The target was calmodulin from Anaeramoeba flamelloides: MSTGPTDEELKKAFDLIDTDGNGTLDETEIKKLFAQFGQELTDEEYKQMMSEVDTDGNGVIDFDEFKRMFRD

The starting antibody Fv, numbered sequentially along each chain, was: VH: EVQLQQSGTVLARPGASVKMSCKASGYTIRHYLTHWVKQRPGQGLEWIGTIFPLFSYTSYNQKFKGKAKLTAVTSASTAYMEVSSLTNEDSAVYYCTRQYILEPIGLDYWGQGTSVTVSS VL: DVLMTQTPLSLPVSLGDQASISCRSSQSLVNSDGINALEWYLQKPGQSPKLLIYKASNRHSGVPDRFSGSGSGTDFTLKISRVEAEDLGVYYCFQSILGHTFGGGTKLEIK

The predicted pose of the binder on its target:
Amino acid sequence: MSTGPTDEELKKAFDLIDTDGNGTLDETEIKKLFAQFGQELTDEEYKQMMSEVDTDGNGVIDFDEFKRMFRD
Amino acid sequence: EVQLQQSGTVLARPGASVKMSCKASGYTIRHYLTHWVKQRPGQGLEWIGTIFPLFSYTSYNQKFKGKAKLTAVTSASTAYMEVSSLTNEDSAVYYCTRQYILEPIGLDYWGQGTSVTVSS
Amino acid sequence: DVLMTQTPLSLPVSLGDQASISCRSSQSLVNSDGINALEWYLQKPGQSPKLLIYKASNRHSGVPDRFSGSGSGTDFTLKISRVEAEDLGVYYCFQSILGHTFGGGTKLEIK
Repeated sequence: MSTGPTDEELKKAFDLIDTDGNGTLDETEIKKLFAQFGQELTDEEYKQMMSEVDTDGNGVIDFDEFKRMFRD
Repeated sequence: EVQLQQSGTVLARPGASVKMSCKASGYTIRHYLTHWVKQRPGQGLEWIGTIFPLFSYTSYNQKFKGKAKLTAVTSASTAYMEVSSLTNEDSAVYYCTRQYILEPIGLDYWGQGTSVTVSS
Repeated sequence: DVLMTQTPLSLPVSLGDQASISCRSSQSLVNSDGINALEWYLQKPGQSPKLLIYKASNRHSGVPDRFSGSGSGTDFTLKISRVEAEDLGVYYCFQSILGHTFGGGTKLEIK
């Protein structure tokens, strides 16, 4: 039994971060997420982070990737 | 139940290093920000830095860069902070606390603190 | 850097009094979504801090309704409608929209 968020909670969060509604989280939206918690993400830090989570290499995070990040 | 259990009191000499731990139970540390906060005796609270294991991300208050180092071992559910080159100014209680990344609801759980005393 | 100024530094009260604690930031704490990213914490003697209020006015789970937060932008207030002995300690405001800054604290104590 997972102690992480439900698919419904993840979808709600994803949709709130995905401000242009295109179904992916881009650099601007990820930086906004971090800024919400006082974390200023540099371009270099963003690229390092994406190398670890962007499994298909397309430069954005889709909902399936987002879910996998929280499904350990 | 959510709990953050910190390592015990440290008595150290100037110039040494101390590595303290923050063991989390009731949740996975991979999905949370873990912050570290300093409180000198009779003083207020001062943010040191943040670790977010999910993204291999750390961020530091400029004052503590080079002084504090944050790490985590997700399989052990434990975050660590190492404070180096100790001086009397480092004598303090150090807290760990968590923050949820999916909703900004604040620092909802805190460890009990690790007391560090630096004396000659 | 965002400066957080709390007043008063010490607030002596009698049990049952109303109490009001002010927090002023040097910059607006309104994020891009229009949310005031301001929190209040209570540290009782010998204990770690505990979250009371987030988003300026939202009570954390289990916090009694005699605690209320208000304000917007740069000026924020924590009110306690009737102080009880368990409310004594040091109150801190906190922001994390531009770095991470605690206010200097307000000690609530019996006069």

All structures and outcomes here are predictions, with no binding measurements behind them.

## Design 1

Heavy-chain S56->T ranked about the same as the starting baseline and was not kept. Threonine retained the hydroxyl and its hydrogen bond to target E52. Elsewhere, heavy-chain R30 lost its salt bridge to target D72, at no evident cost.

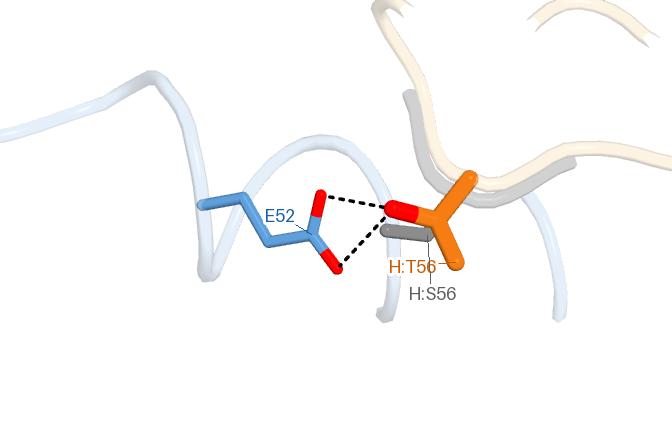
Heavy-chain S56->T beside target E52, with the old side chain gray, the new one orange and target residues blue. Throughout, dashed lines are the polar contacts of just the one model drawn; the text counts only contacts that most of the models share.

## Design 2

Heavy-chain F55->Y ranked worse and was dropped. In CDR-H2, phenylalanine had rested against target F34, M49, V53 and M69. Tyrosine gave no reliable pose, so burying a hydroxyl in that greasy patch is only a plausible explanation.

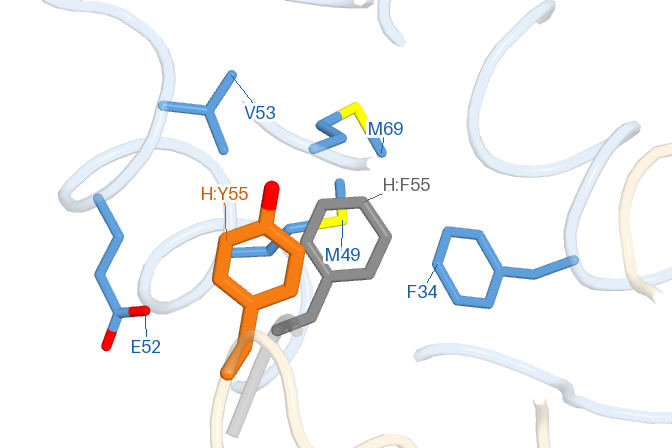
Heavy-chain F55->Y with target F34, M49, V53 and M69.

## Design 3

Heavy-chain F52->L + I105->P and light-chain S96->F + I97->L left the ranking about level, and the baseline stayed. L52 still touched target F34, while F96 kept the backbone bond to target G38 and added packing against F37. Positions 105 and 97 remained peripheral. Heavy-chain H31 and T50 lost hydrogen bonds, perhaps offsetting the gain.

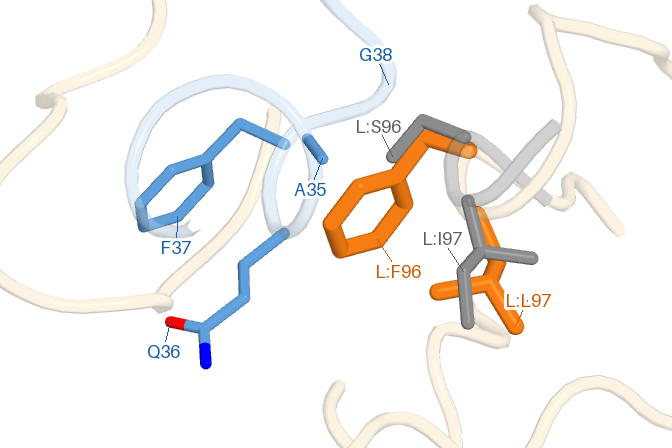
Light-chain S96->F + I97->L near target A35, Q36, F37 and G38.

## Design 4

Heavy-chain F52->N ranked worse and was discarded. The ring had contacted target F34, and with asparagine the complex could not be placed confidently. Since leucine had been tolerated, this position probably needed hydrophobicity more than aromaticity.

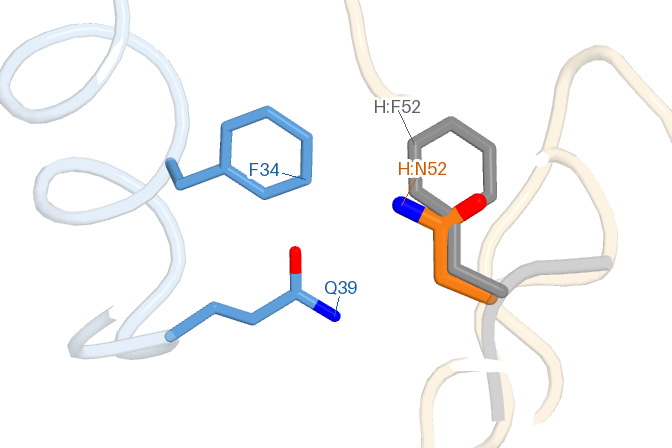
Heavy-chain F52->N near target F34 and Q39.

## Design 5

Light-chain G99->L ranked better and became the baseline. Glycine had only grazed target G38, whereas leucine formed a backbone-to-backbone hydrogen bond with it. Replacing flexible glycine may have steadied CDR-L3. Meanwhile, light-chain H100 lost its packing on G38, and heavy-chain H31 switched its hydrogen bond from the target's M69 backbone to F70's.

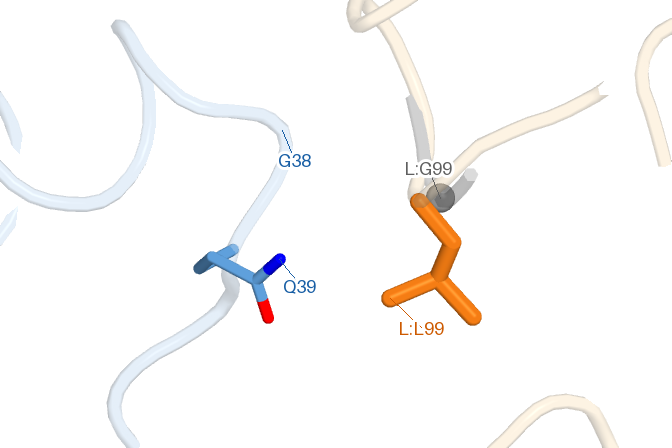
Light-chain G99->L beside target G38 and Q39.

## Design 6

Heavy-chain L54->R + Y57->R + L102->F with light-chain L99->V ranked worse and was set aside. The arginines formed salt bridges to target E52 and E45, but gave up L54's packing on M69 and F70 and Y57's on F34, Q39 and L41. F102 additionally reached target L10, V99 lost the G38 bond, and the pose shifted. Charge pairing apparently did not repay the losses, though no change was isolated.

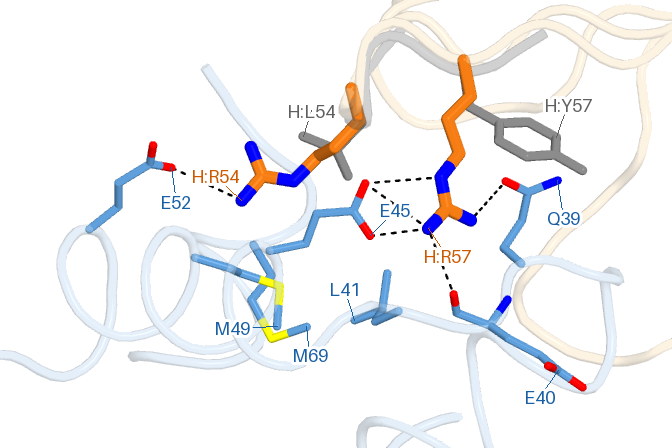
Heavy-chain Y57->R + L54->R with target E40, L41, E45, E52 and M69, the old binder overlaid on the new pose.

## Design 7

With heavy-chain L33->F, the design ranked better and replaced the baseline. Leucine in CDR-H1 had touched only target F37, while the ring also reached F34 and Q39, probably filling the space more completely. Contact with target F34 was redistributed, as heavy-chain I101 gained it and F52 lost it.

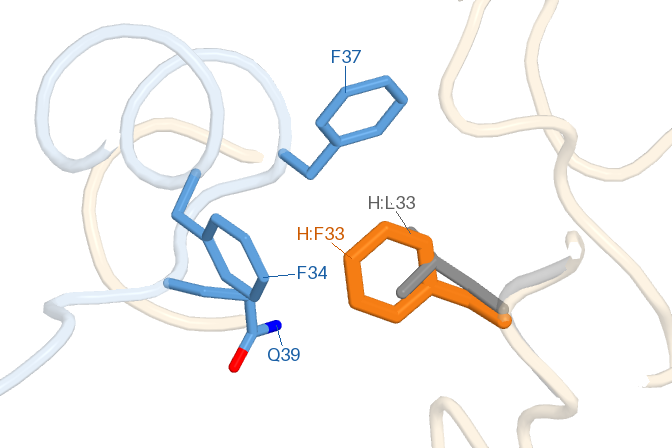
Heavy-chain L33->F against target F34, F37 and Q39.

## Design 8

Heavy-chain G26->N + T28->S + H31->V and light-chain S32->R made no real difference and were not kept. Positions 26, 28 and 32 lost only glancing contacts. V31 still lay against target F70 without histidine's hydrogen bond, suggesting that bond was dispensable. Heavy-chain L54 also lost touch with F70.

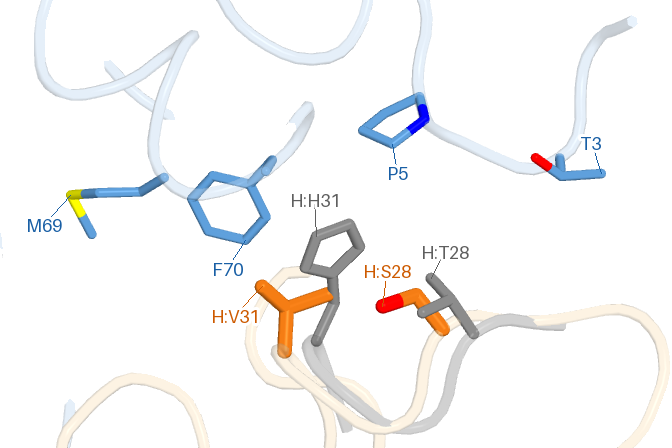
Heavy-chain H31->V + T28->S near target T3, P5, M69 and F70.

## Design 9

Heavy-chain G26->N + T28->R + I101->L plus light-chain S96->Y ranked worse, so the baseline held. N26 stayed marginal, R28 bonded to the target's R71 backbone, and Y96 added packing on target Q36 and F37. However, L101 in CDR-H3 no longer reached target F70, and heavy-chain H31 and light-chain H100 lost bonds to the target backbone. Central losses may have outweighed gains at the edge.

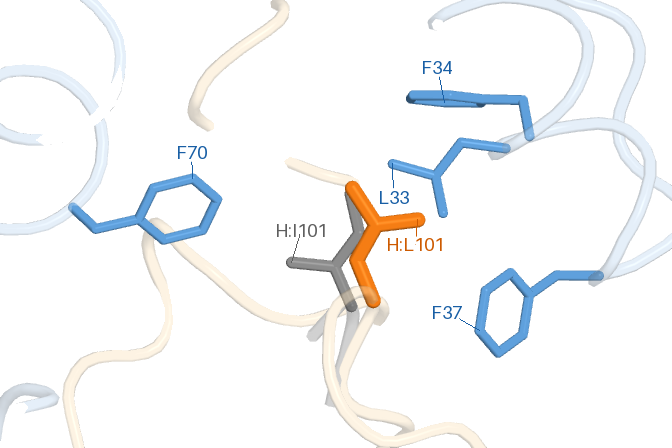
Heavy-chain I101->L among target L33, F34, F37 and F70.

## Design 10

Heavy-chain F55->H + S56->M with light-chain S32->G + L99->F ranked worse and went no further. H55 left target F34 and M69, lying against Q48, M49 and E52 instead, and M56 lost the E52 hydrogen bond. G32 made no stable contact, and F99 preserved the G38 bond. As in design 2, a more polar ring at 55 was a likely culprit, though not isolated here.

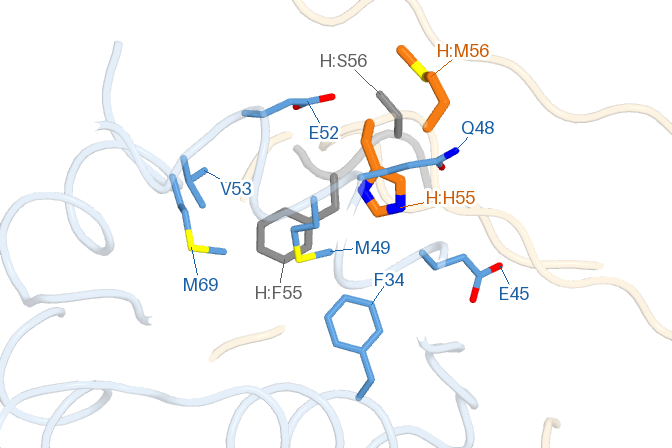
Heavy-chain F55->H + S56->M with target F34, Q48, M49, E52 and M69.

## Design 11

Light-chain L98->R ranked on a par with the baseline and was not adopted. Both residues merely brushed target G38, so the charge found no partner. Heavy-chain H31 again lost its bond to target F70 without an apparent penalty.

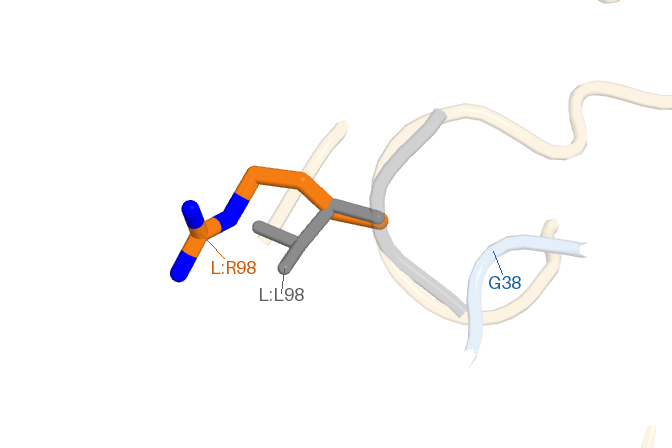
Light-chain L98->R beside target G38.

## Design 12

Heavy-chain R30->Y + F33->I and light-chain S96->H + L99->Q ranked far worse and were rejected. Y30 traded a bond to the target's M69 backbone for packing on P5, L10, A13 and F70, while I33 retained only F37. Both light-chain residues kept their bonds to target G38, and H96 added one to Q36. The pose shifted, and heavy-chain Y57 left target L41 and E45. Losing the ring at 33 probably contributed, given design 7.

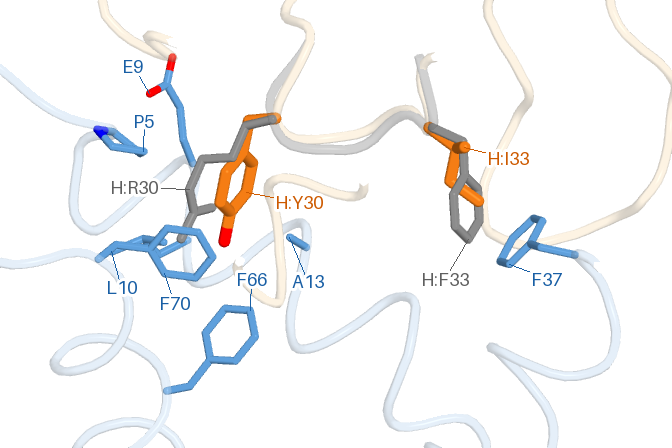
Heavy-chain R30->Y + F33->I with target P5, L10, A13, F37 and F70, the old binder overlaid on the new pose.

## Design 13

Heavy-chain T28->I + F52->L + L54->I with light-chain H60->D ranked better and became the baseline. I28 settled against target T3, which threonine had only skimmed, and neighboring Y27 gained a backbone bond to target S2. L52 restored this position's contact with target F34 as heavy-chain I101 lost its own. I54 kept target M69 and F70, and light-chain position 60 stayed outside the interface. Better hydrophobic fit may explain the gain, but the credit cannot be divided.

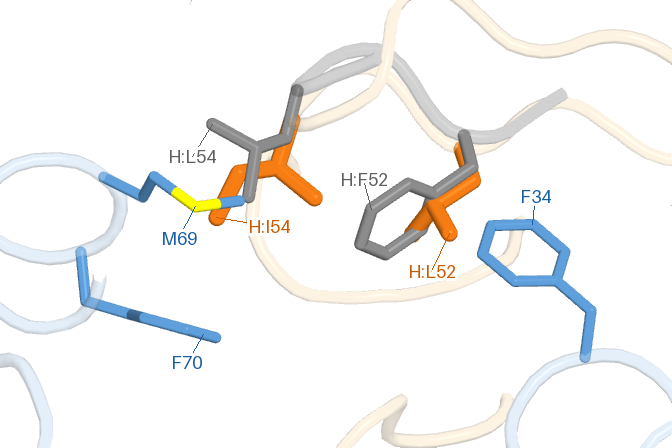
Heavy-chain L54->I + F52->L against target F34, M69 and F70.

## Design 14

Heavy-chain S56->Y left the ranking essentially unchanged and was not kept. Serine by now scarcely reached target E52, while tyrosine lay against E52 and V53. Extra contact at this edge seemed to matter little.

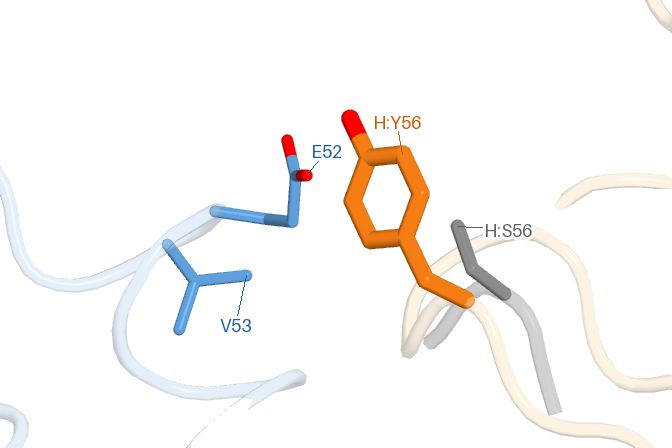
Heavy-chain S56->Y beside target E52 and V53.

## Design 15

Light-chain L98->R, on the newer baseline, again ranked about the same and was not adopted. Leucine now rested on target E40, but arginine formed no salt bridge with it and only grazed G38.

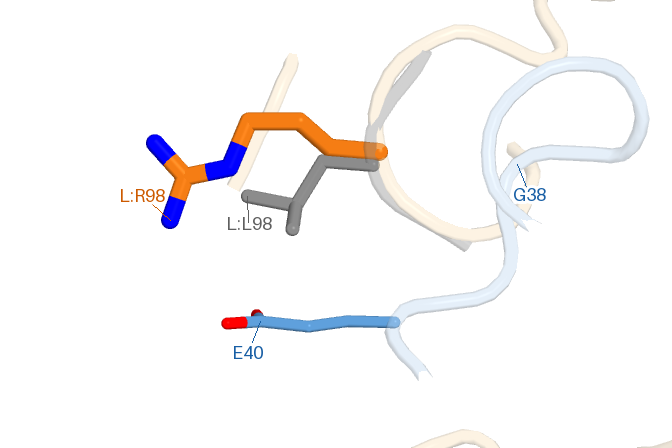
Light-chain L98->R near target G38 and E40.

## What the predictions favor

Design 13 was the best overall and ranked far better than the start, with a confidently predicted interface. It carried heavy-chain T28->I + L33->F + F52->L + L54->I and light-chain H60->D + G99->L.

The final sequence was: VH: EVQLQQSGTVLARPGASVKMSCKASGYIIRHYFTHWVKQRPGQGLEWIGTILPIFSYTSYNQKFKGKAKLTAVTSASTAYMEVSSLTNEDSAVYYCTRQYILEPIGLDYWGQGTSVTVSS VL: DVLMTQTPLSLPVSLGDQASISCRSSQSLVNSDGINALEWYLQKPGQSPKLLIYKASNRDSGVPDRFSGSGSGTDFTLKISRVEAEDLGVYYCFQSILLHTFGGGTKLEIK

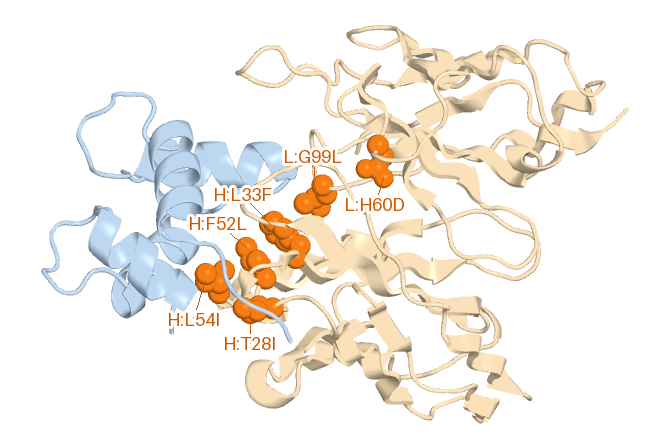
The final complex, with the target pale blue, the binder pale orange and changed side chains as orange spheres.

The predictions favored hydrophobic coverage of the target's helical F34, F37, M49, M69 and F70. On the heavy chain, that meant phenylalanine at 33 and 55, a nonpolar residue at 52, and aliphatic side chains at 54, 101 and 102. Heavy-chain Y57 combined packing with a hydrogen bond to target Q39, and I28 reached the target's N-terminus.

Polar contacts framed this core. Heavy-chain R30 bonded to the target's M69 backbone, light-chain D33 paired with target K32, and light-chain S96, L99 and H100 held target F37 through Q39, mostly by its backbone. Leucine ranked better than glycine at light-chain 99, while heavy-chain 56 and light-chain 98 tolerated substitution without benefit.

The predictions argued against polar replacements at heavy-chain 52 or 55 and, less directly, against giving up the ring at 33 or trading core packing for salt bridges to the target's glutamates.